User: How does a nanobody grip a helical surface that mixes acidic, basic and greasy side chains? That is the problem at this site on bacterial small ribosomal subunit protein bS20.
Target: MANHKSALKRARQNEVRRIRNKASKTRIKSILKDIQTAVDEKSSETATEQLNIAKSAIDRAAKKGVIHKRYASRKISRLSKLVNRIAA
Starting nanobody: QVQLQESGGGLVQAGGSLRLSCTASGRTSPIFTMGWFRQAPGKEREFVATVRLRDGSTDYADSVKGRFTISRDNAKNTVYLQMNSLKPEDTAVYYCAASFRLSARDPEDVPYWGQGTQVTVSS

Structure prediction before any mutation:
């Protein structure tokens, strides 16, 4: 059983990680909303730029372990397909 | 690269008005949003207002709604912040911001900043 100091240190570290993960996911959700807005307006240039920003944020989140790498890869693929549909 | 030049700051008594200007130069594509953040002494830089350059849509911090108006002049690559009913709490350095995002409330989403212009509101 961990002593009192070790348990408190672990609890603080877990809380810092939880806050950081939530902030990363919230930012990703915001960028996805920008993509959807651009898609709804049928603005291919805008959608492509927001997609590039999303790819960077999703890849960074995967590198930090916020989201699983396989999920990140699939999400980027789905978003790319969505954006590509309005380019035609 | 994009350069942003602010002007219009100064000293004003509470209840007064100021108009800030920010002109963008250099390579501006794909900047989709321009606006203003501010930083009071000892505080973090905070969102004030943005305007989408394409359609003129605006976004305001709750603390300035109804008092501040952001607008754009695309022919001059300029955005303006009309600040009315100024309060001592509005005292800060105001920074022009330009972003690739459609929504840019977070400083992390702002790749380009102006040098800042001081606004001081005395009581």
């Amino acid at each position: 059983m961990a002593n009192h100091k070790s348990a408190l240190k672990r609890a603080r570290q877990n809380e810092v990680r939880r806050i950081r993960n939530k902030a990363s996911k919230t930012r990703i959700k915001s960028i996805l909303k920008d993509i959807q807005t651009a898609v709804d307006e049928k603005s291919s240039e805008t959608a492509t730029e927001q997609l590039n920003i999303a790819k960077s944020a999703i890849d960074r989140a995967a590198k930090k372990g916020v989201i699983h790498k396989r999920y990140a890869s699939r999400k980027i693929s789905r978003l790319s397909k969505l954006v590509n549909r309005i380019a035609a | 690269q994009v350069q942003l030049q602010e002007s219009g700051g100064g000293l004003v008594q509470a209840g007064g008005s100021l108009r800030l200007s920010c002109t963008a130069s250099g390579r501006t594509s794909p900047i989709f949003t321009m606006g203003w953040f501010r930083q009071a002494p000892g505080k973090e830089r905070e969102f004030v207002a943005t305007v989408r350059l394409r359609d003129g849509s605006t976004d305001y911090a709750d603390s300035v709604k109804g008092r501040f108006t952001i607008s754009r002049d695309n022919a001059k690559n300029t955005v303006y912040l009309q600040m009315n009913s100024l309060k001592p709490e509005d005292t800060a350095v105001y920074y022009c911001a330009a972003s690739f995002r459609l929504s840019a409330r977070d400083p992390e989403d702002v790749p380009y900043w102006g040098q800042g212009t001081q606004v001081t509101v005395s009581s």

Advisor: Burying a charge costs hydration, so it usually needs a polar partner, while nonpolar patches need a matching shape. The target presents Asp34, Glu41, Glu45 and Glu49 alongside Arg27, Ile31 and Ile53. Numbering runs sequentially along each chain, without an antibody scheme. Every structure here is computed, so every binding effect is a prediction rather than a measurement.

User: Does proline 30 to alanine, in the binder's CDR1, raise, lower or preserve binding?

Advisor: It preserves predicted binding. Pro30 rests against the target's Glu49, whereas Ala30 meets Glu45 and hydrogen bonds to Thr46 through its backbone. Neighboring contacts come and go, apparently an even trade, so the starting design remains the baseline.

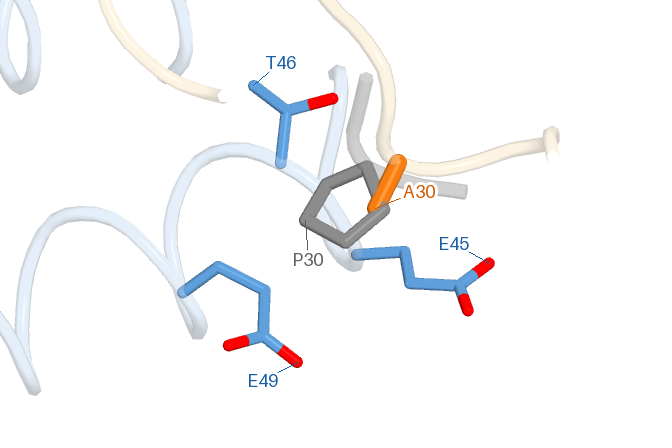
Proline 30 to alanine near Glu45, Thr46 and Glu49, with the old binder overlaid on the new pose, the old side chain gray, the new orange and target residues blue. These views use one predicted model apiece and draw its polar contacts as dashes; a bond that most other predictions lack is treated as absent in the text.

User: Arginine 101 to tyrosine, in CDR3: keep or toss?

Advisor: Toss; predicted binding worsens sharply, and no reliable complex emerges. Arg101 forms a salt bridge with the target's Asp34, hydrogen bonds to Ser30 and lies against Ile31 and Ile53, despite the like charge of nearby Arg27. A rigid, neutral ring probably cannot fill all those roles.

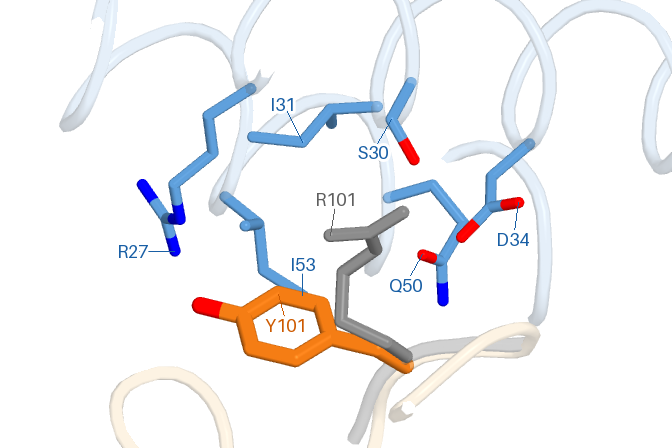
Arginine 101 to tyrosine, overlaid on the earlier pose near Ser30, Ile31, Asp34 and Ile53.

User: What happens to binding with serine 103 to threonine, also in CDR3?

Advisor: It likely goes up. Ser103 reaches the target's Asp34 only through its backbone, while Thr103 keeps that hydrogen bond and adds one from its side chain. The extra methyl may help orient the hydroxyl toward the carboxylate. This variant becomes the baseline.

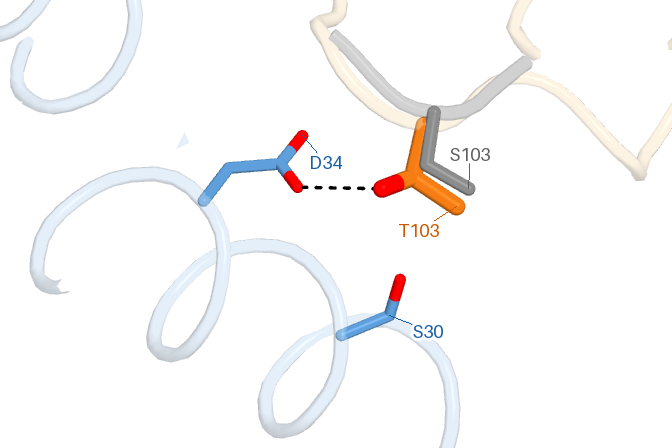
Serine 103 to threonine beside target Ser30 and Asp34.

User: Does aspartate 55 to serine, in CDR2, weaken the interaction?

Advisor: No, the modeled interaction tightens. Asp55 puts a negative charge near the target's Glu41, which neutral Ser55 only grazes. Relieving that repulsion seems to outweigh losing the salt bridge between the binder's Arg52 and Glu41. Ser55 joins Thr103 in the baseline.

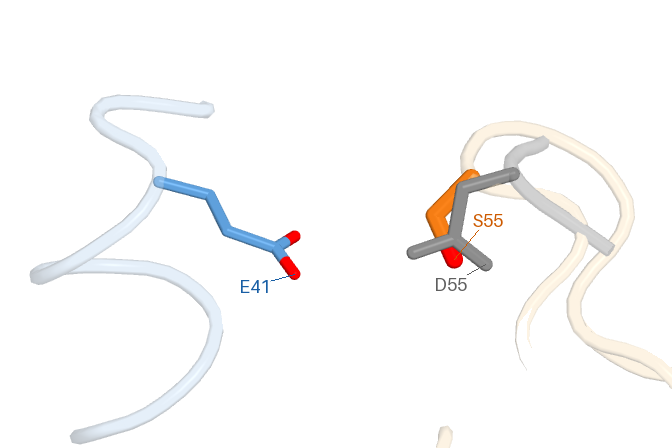
Aspartate 55 to serine beside target Glu41.

User: Tighter or looser after leucine 102 to tyrosine, in CDR3?

Advisor: Much looser, by prediction, with no dependable pose. Leu102 nestles against the target's Asp34, Thr37, Thr46 and Gln50, and its backbone hydrogen bonds to Asp34 and Gln50. The larger ring may lack room in these surroundings, so the baseline stands.

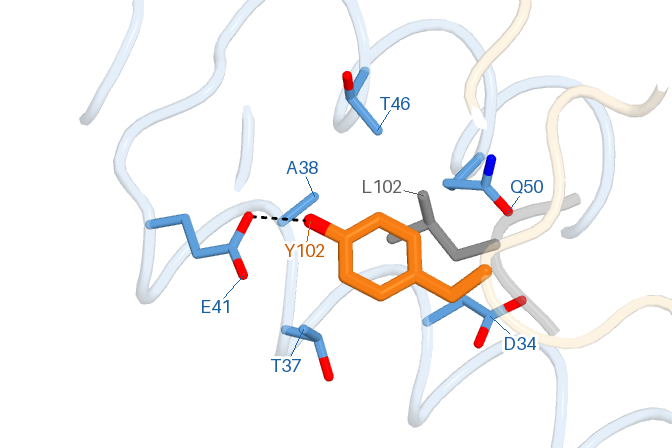
Leucine 102 to tyrosine among target Asp34, Thr37, Thr46 and Gln50.

User: With Thr103 and Ser55 now in the binder, does arginine 101 to tyrosine raise, lower or preserve binding?

Advisor: It again lowers predicted binding severely, leaving no credible complex. Arg101 still ties together the target's Ser30, Ile31, Asp34 and Ile53, and the improvements elsewhere apparently cannot cover for it.

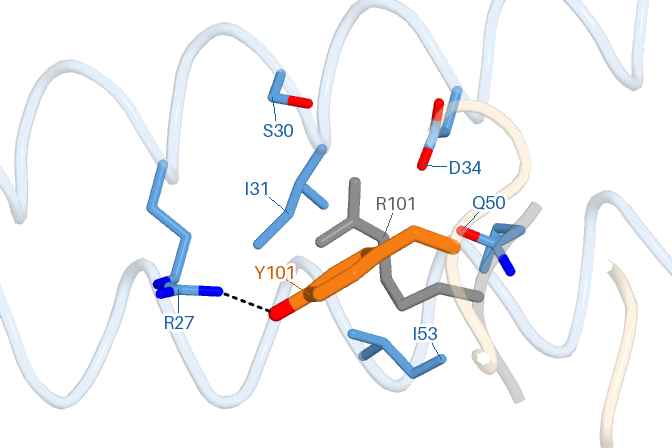
Arginine 101 to tyrosine near target Arg27, Ser30, Ile31, Asp34 and Ile53.

User: Arginine 101 to lysine: keep or toss?

Advisor: Toss; computed binding falls steeply. Lys101 retains the salt bridge to the target's Asp34 and the hydrogen bond to Ser30, but loses Ile31 and Ile53. The binder's Leu102 also releases Gln50, though Arg52 regains Glu41. Charge alone seems insufficient; arginine's reach and flat guanidinium probably supply packing too.

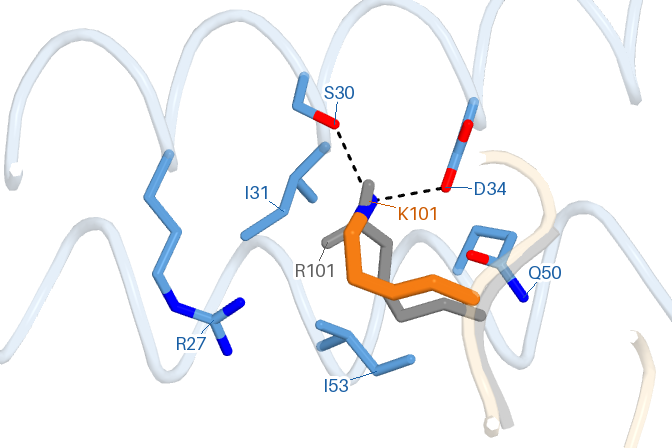
Arginine 101 to lysine near target Ser30, Ile31, Asp34 and Ile53.

User: What happens with threonine 33 to serine in CDR1, arginine 54 to serine in CDR2 and leucine 102 to tyrosine together?

Advisor: Binding likely drops a long way, and the model finds no convincing arrangement. In the baseline, Thr33 has no lasting target contact, while Arg54 pairs with the target's Glu45 and hydrogen bonds to Thr46. Tyr102 alone already disrupts this baseline, so the serines offer no rescue, and their own effects are unknown.

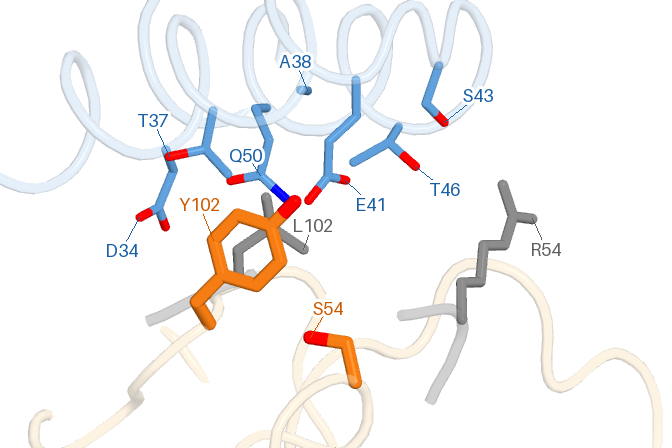
Leucine 102 to tyrosine and arginine 54 to serine near target Asp34, Thr37, Ser43 and Thr46.

User: Does threonine 103 to arginine weaken the interaction?

Advisor: Yes, it is predicted to weaken it. Arg103 keeps the backbone bond to the target's Asp34 but loses threonine's side-chain bond, and forms no salt bridge in exchange. The binder's Leu102 loses its bond to Gln50 as Arg52 regains Glu41. A short hydroxyl seems better placed here than a long cation.

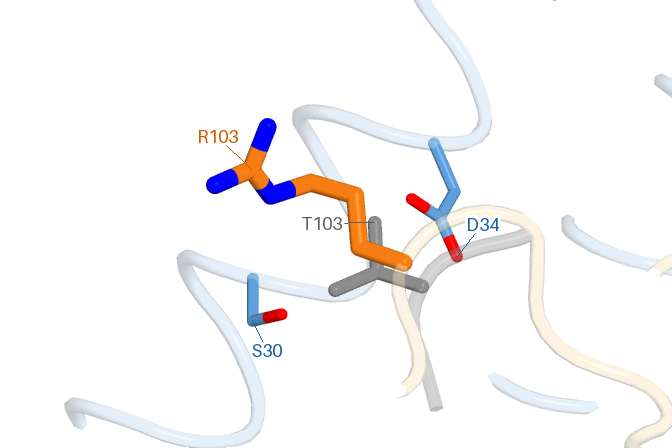
Threonine 103 to arginine beside target Ser30 and Asp34.

User: Tighter or looser after leucine 102 to valine?

Advisor: Far looser in the model. Val102 still touches the target's Asp34 and Thr37 but no longer reaches Thr46 or Gln50, and the binder's Thr103 loses its backbone bond to Asp34. New CDR1 contacts with Glu45 and Glu49 do not compensate. Valine is probably too short to fill the space.

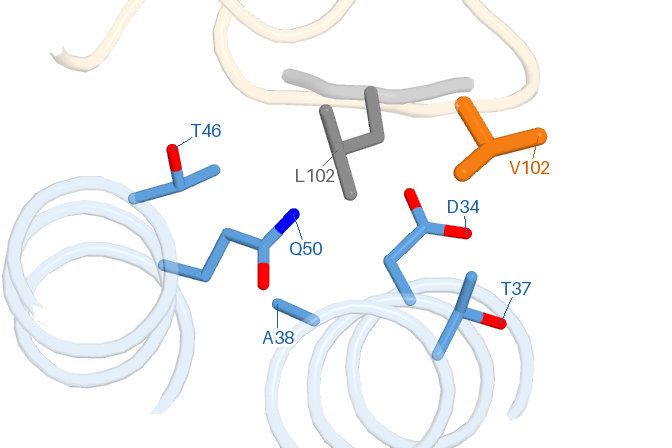
Leucine 102 to valine among target Asp34, Thr37, Thr46 and Gln50.

User: Does arginine 101 to asparagine raise, lower or preserve binding?

Advisor: It lowers predicted binding greatly, with no trustworthy pose. Asparagine can hydrogen bond, but it lacks the charge for a salt bridge to the target's Asp34 and is probably too short to cover Ile31 and Ile53.

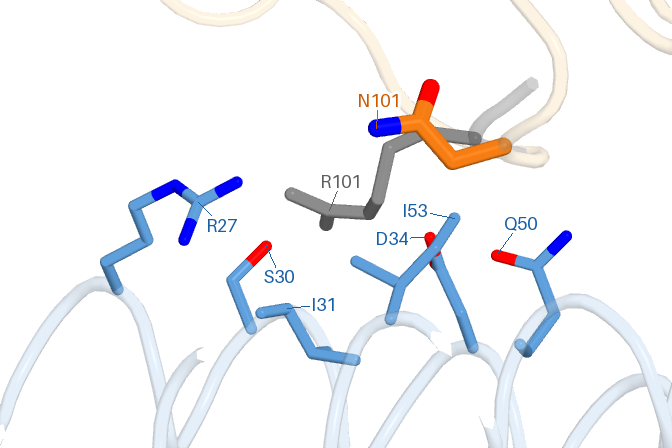
Arginine 101 to asparagine, overlaid on the earlier pose near target Ser30, Ile31, Asp34 and Ile53.

User: Aspartate 109 to glutamate, in CDR3: keep or toss?

Advisor: Toss; modeled binding worsens. Glu109 preserves the salt bridge to the target's Arg27 and even adds packing against it, but the binder's Leu102 loses its backbone bond to Gln50. The extra methylene may nudge the loop out of position.

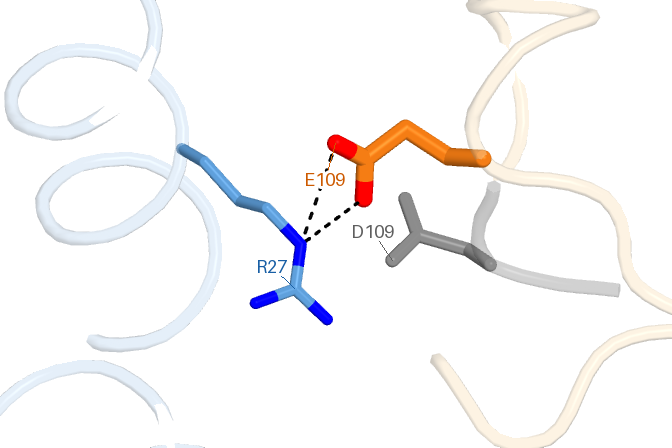
Aspartate 109 to glutamate beside target Arg27.

User: What happens with glutamate 108 to arginine, next door?

Advisor: Binding likely stays put. Neither side chain makes a persistent target contact, which may be why even a charge reversal passes unnoticed. The baseline keeps Glu108.

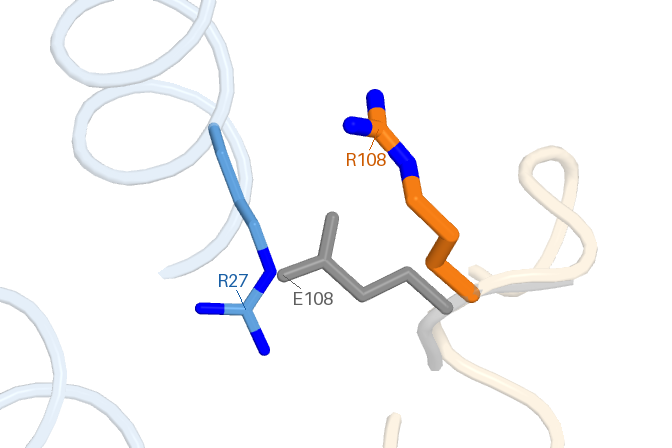
Glutamate 108 to arginine, shown with target Arg27.

User: Does combining proline 30 to phenylalanine, phenylalanine 32 to isoleucine and arginine 52 to valine weaken the interaction?

Advisor: Yes, the prediction is much weaker. Phe30 gives up proline's contact with the target's Glu49. Ile32 only skims Glu49 and Gln50, where Phe32 lies against Glu45, Thr46 and Glu49, and Val52 loses arginine's faint contact with Thr37 and Glu41. The binder's Arg54 gains a salt bridge to Glu49, but reduced CDR1 packing may outweigh it. No single mutation can be blamed.

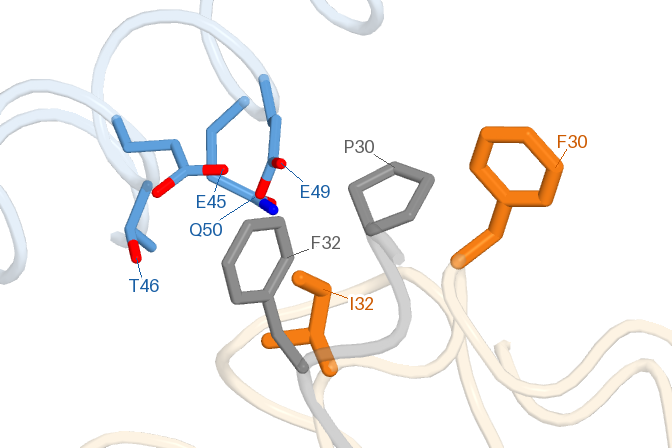
Phenylalanine 32 to isoleucine and proline 30 to phenylalanine near target Glu45, Thr46, Glu49 and Gln50.

User: Tighter or looser after leucine 102 to proline?

Advisor: Much looser, as computed, and no pose is well supported. Proline lacks a backbone NH and restricts the loop's shape, which plausibly disrupts the backbone bonding Leu102 makes with the target's Asp34 and Gln50.

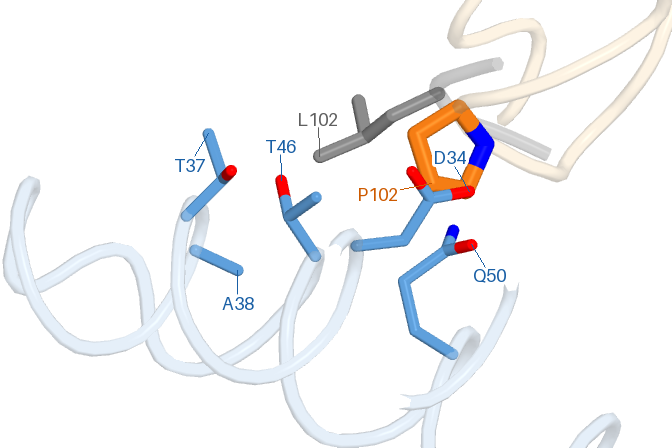
Leucine 102 to proline, overlaid on the earlier pose near target Asp34, Thr37, Thr46 and Gln50.

User: Do proline 30 to alanine, phenylalanine 32 to alanine and leucine 102 to tyrosine together raise, lower or preserve binding?

Advisor: They raise predicted binding, and this variant becomes the baseline. Tyr102 keeps the backbone bond to the target's Asp34 and lies along Asp34, Thr37 and Ala38, leaving Thr46 and Gln50. Ala32 only brushes Thr46, while Ala30 touches Glu45 and bonds to Thr46 through its backbone. The binder's Ser29 gains a hydrogen bond to Glu45, and Phe100 settles against Glu49 and Ile53. In exchange, the binder's Thr103 releases Asp34 and Arg54 loses its salt bridge to Glu45.

Since tyrosine alone is so damaging, a smaller CDR1 may let the binder reseat and accommodate the ring, but the gain belongs to the combination.

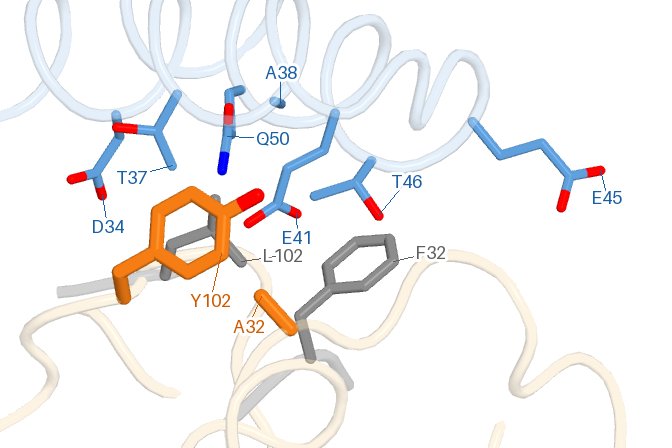
Leucine 102 to tyrosine and phenylalanine 32 to alanine near target Asp34, Thr37, Ala38 and Thr46.

User: Alanine 30 to asparagine: keep or toss?

Advisor: Either; predicted binding is about the same, so Ala30 stays. Asn30 retains the contacts with the target's Glu45 and Thr46 and adds a hydrogen bond to Glu49. The binder's Arg27 and Arg54 also gain salt bridges to Glu45 and Glu41, respectively. The contacts do not explain why these additions bring no benefit.

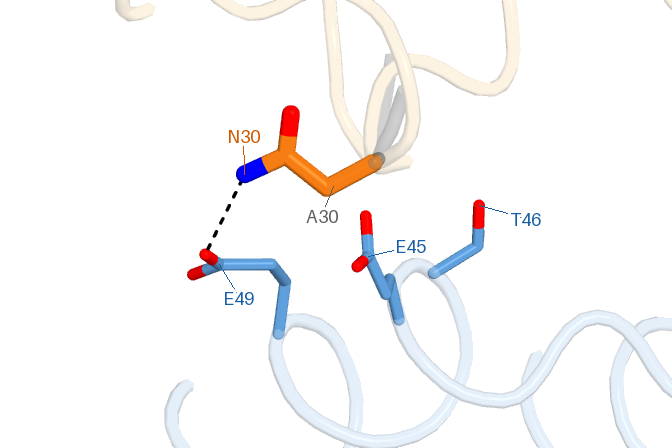
Alanine 30 to asparagine near target Glu45, Thr46 and Glu49.

User: What happens with arginine 101 to serine?

Advisor: Binding likely goes down. Ser101 hydrogen bonds to the target's Asp34, but the salt bridge and the contacts with Ser30, Ile31 and Ile53 disappear. The binder's Tyr102 gains a hydrogen bond to Glu41. The drop is milder than for the earlier replacements, though the different baseline prevents a direct comparison.

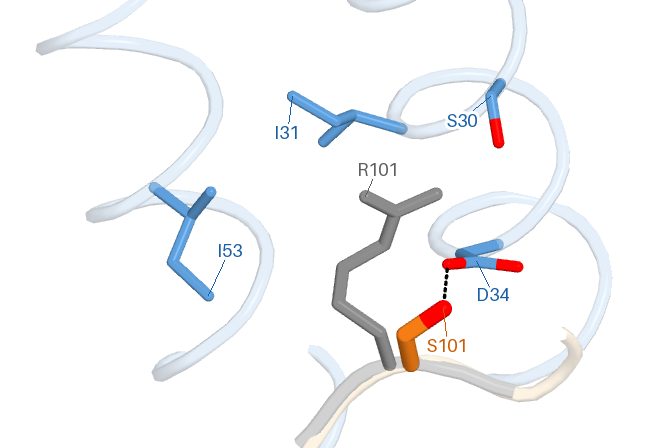
Arginine 101 to serine near target Ser30, Ile31, Asp34 and Ile53.

User: Does serine 29 to glutamine, in CDR1, weaken the interaction?

Advisor: No, the modeled interaction is essentially unaffected. Gln29 leans against the target's Glu45 where Ser29 hydrogen bonds to it, seemingly an even exchange. The baseline keeps serine.

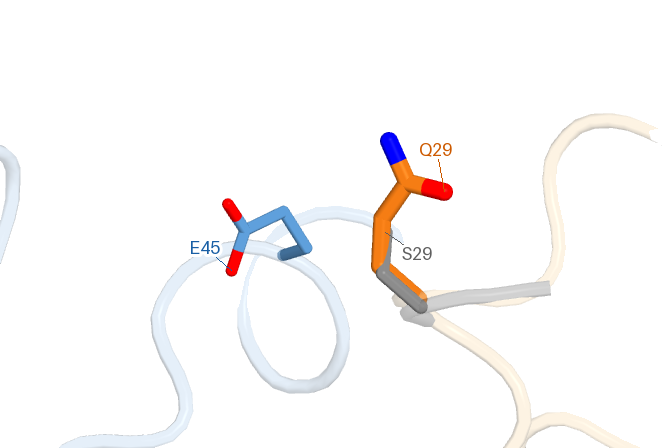
Serine 29 to glutamine beside target Glu45.

User: Which design comes out best overall, and what does this target want from a binder?

Advisor: The best carries Ala30, Ala32, Ser55, Tyr102 and Thr103. Its modeled interface is confident, and its predicted binding is far better than the starting design's.
Final nanobody: QVQLQESGGGLVQAGGSLRLSCTASGRTSAIATMGWFRQAPGKEREFVATVRLRSGSTDYADSVKGRFTISRDNAKNTVYLQMNSLKPEDTAVYYCAASFRYTARDPEDVPYWGQGTQVTVSS

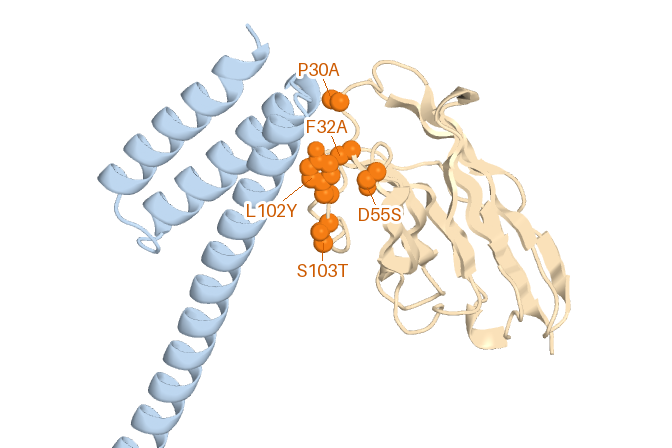
The whole final complex, with the target pale blue, the binder pale orange and side chains that differ from the start as orange spheres.

The predictions favor a CDR3 anchored around the target's Asp34. Binder position 101 wants arginine, which combines a salt bridge there with a hydrogen bond to Ser30 and packing against Ile31 and Ile53; lysine, tyrosine, asparagine and serine all fall short. Position 102 wants a backbone bond to Asp34 and a sizable side chain: leucine with the original CDR1, or tyrosine alongside Ala30 and Ala32. Valine and proline fare badly there.

Around that core, the best design sets Phe100 against the target's Glu49 and Ile53, and Arg54 hydrogen bonds to Ser43 and Thr46. The predictions prefer aspartate over glutamate at binder position 109, facing the target's Arg27, and neutral serine over aspartate at 55, near Glu41. Threonine is favored at 103 while Leu102 is present, though its bonds to Asp34 are absent from the final model. Binder positions 29 and 108 tolerate the changes tried, as does 30 for alanine and asparagine. Above all, the predictions argue against assuming that matching charge is enough, or that bulk at 102 can be judged apart from CDR1.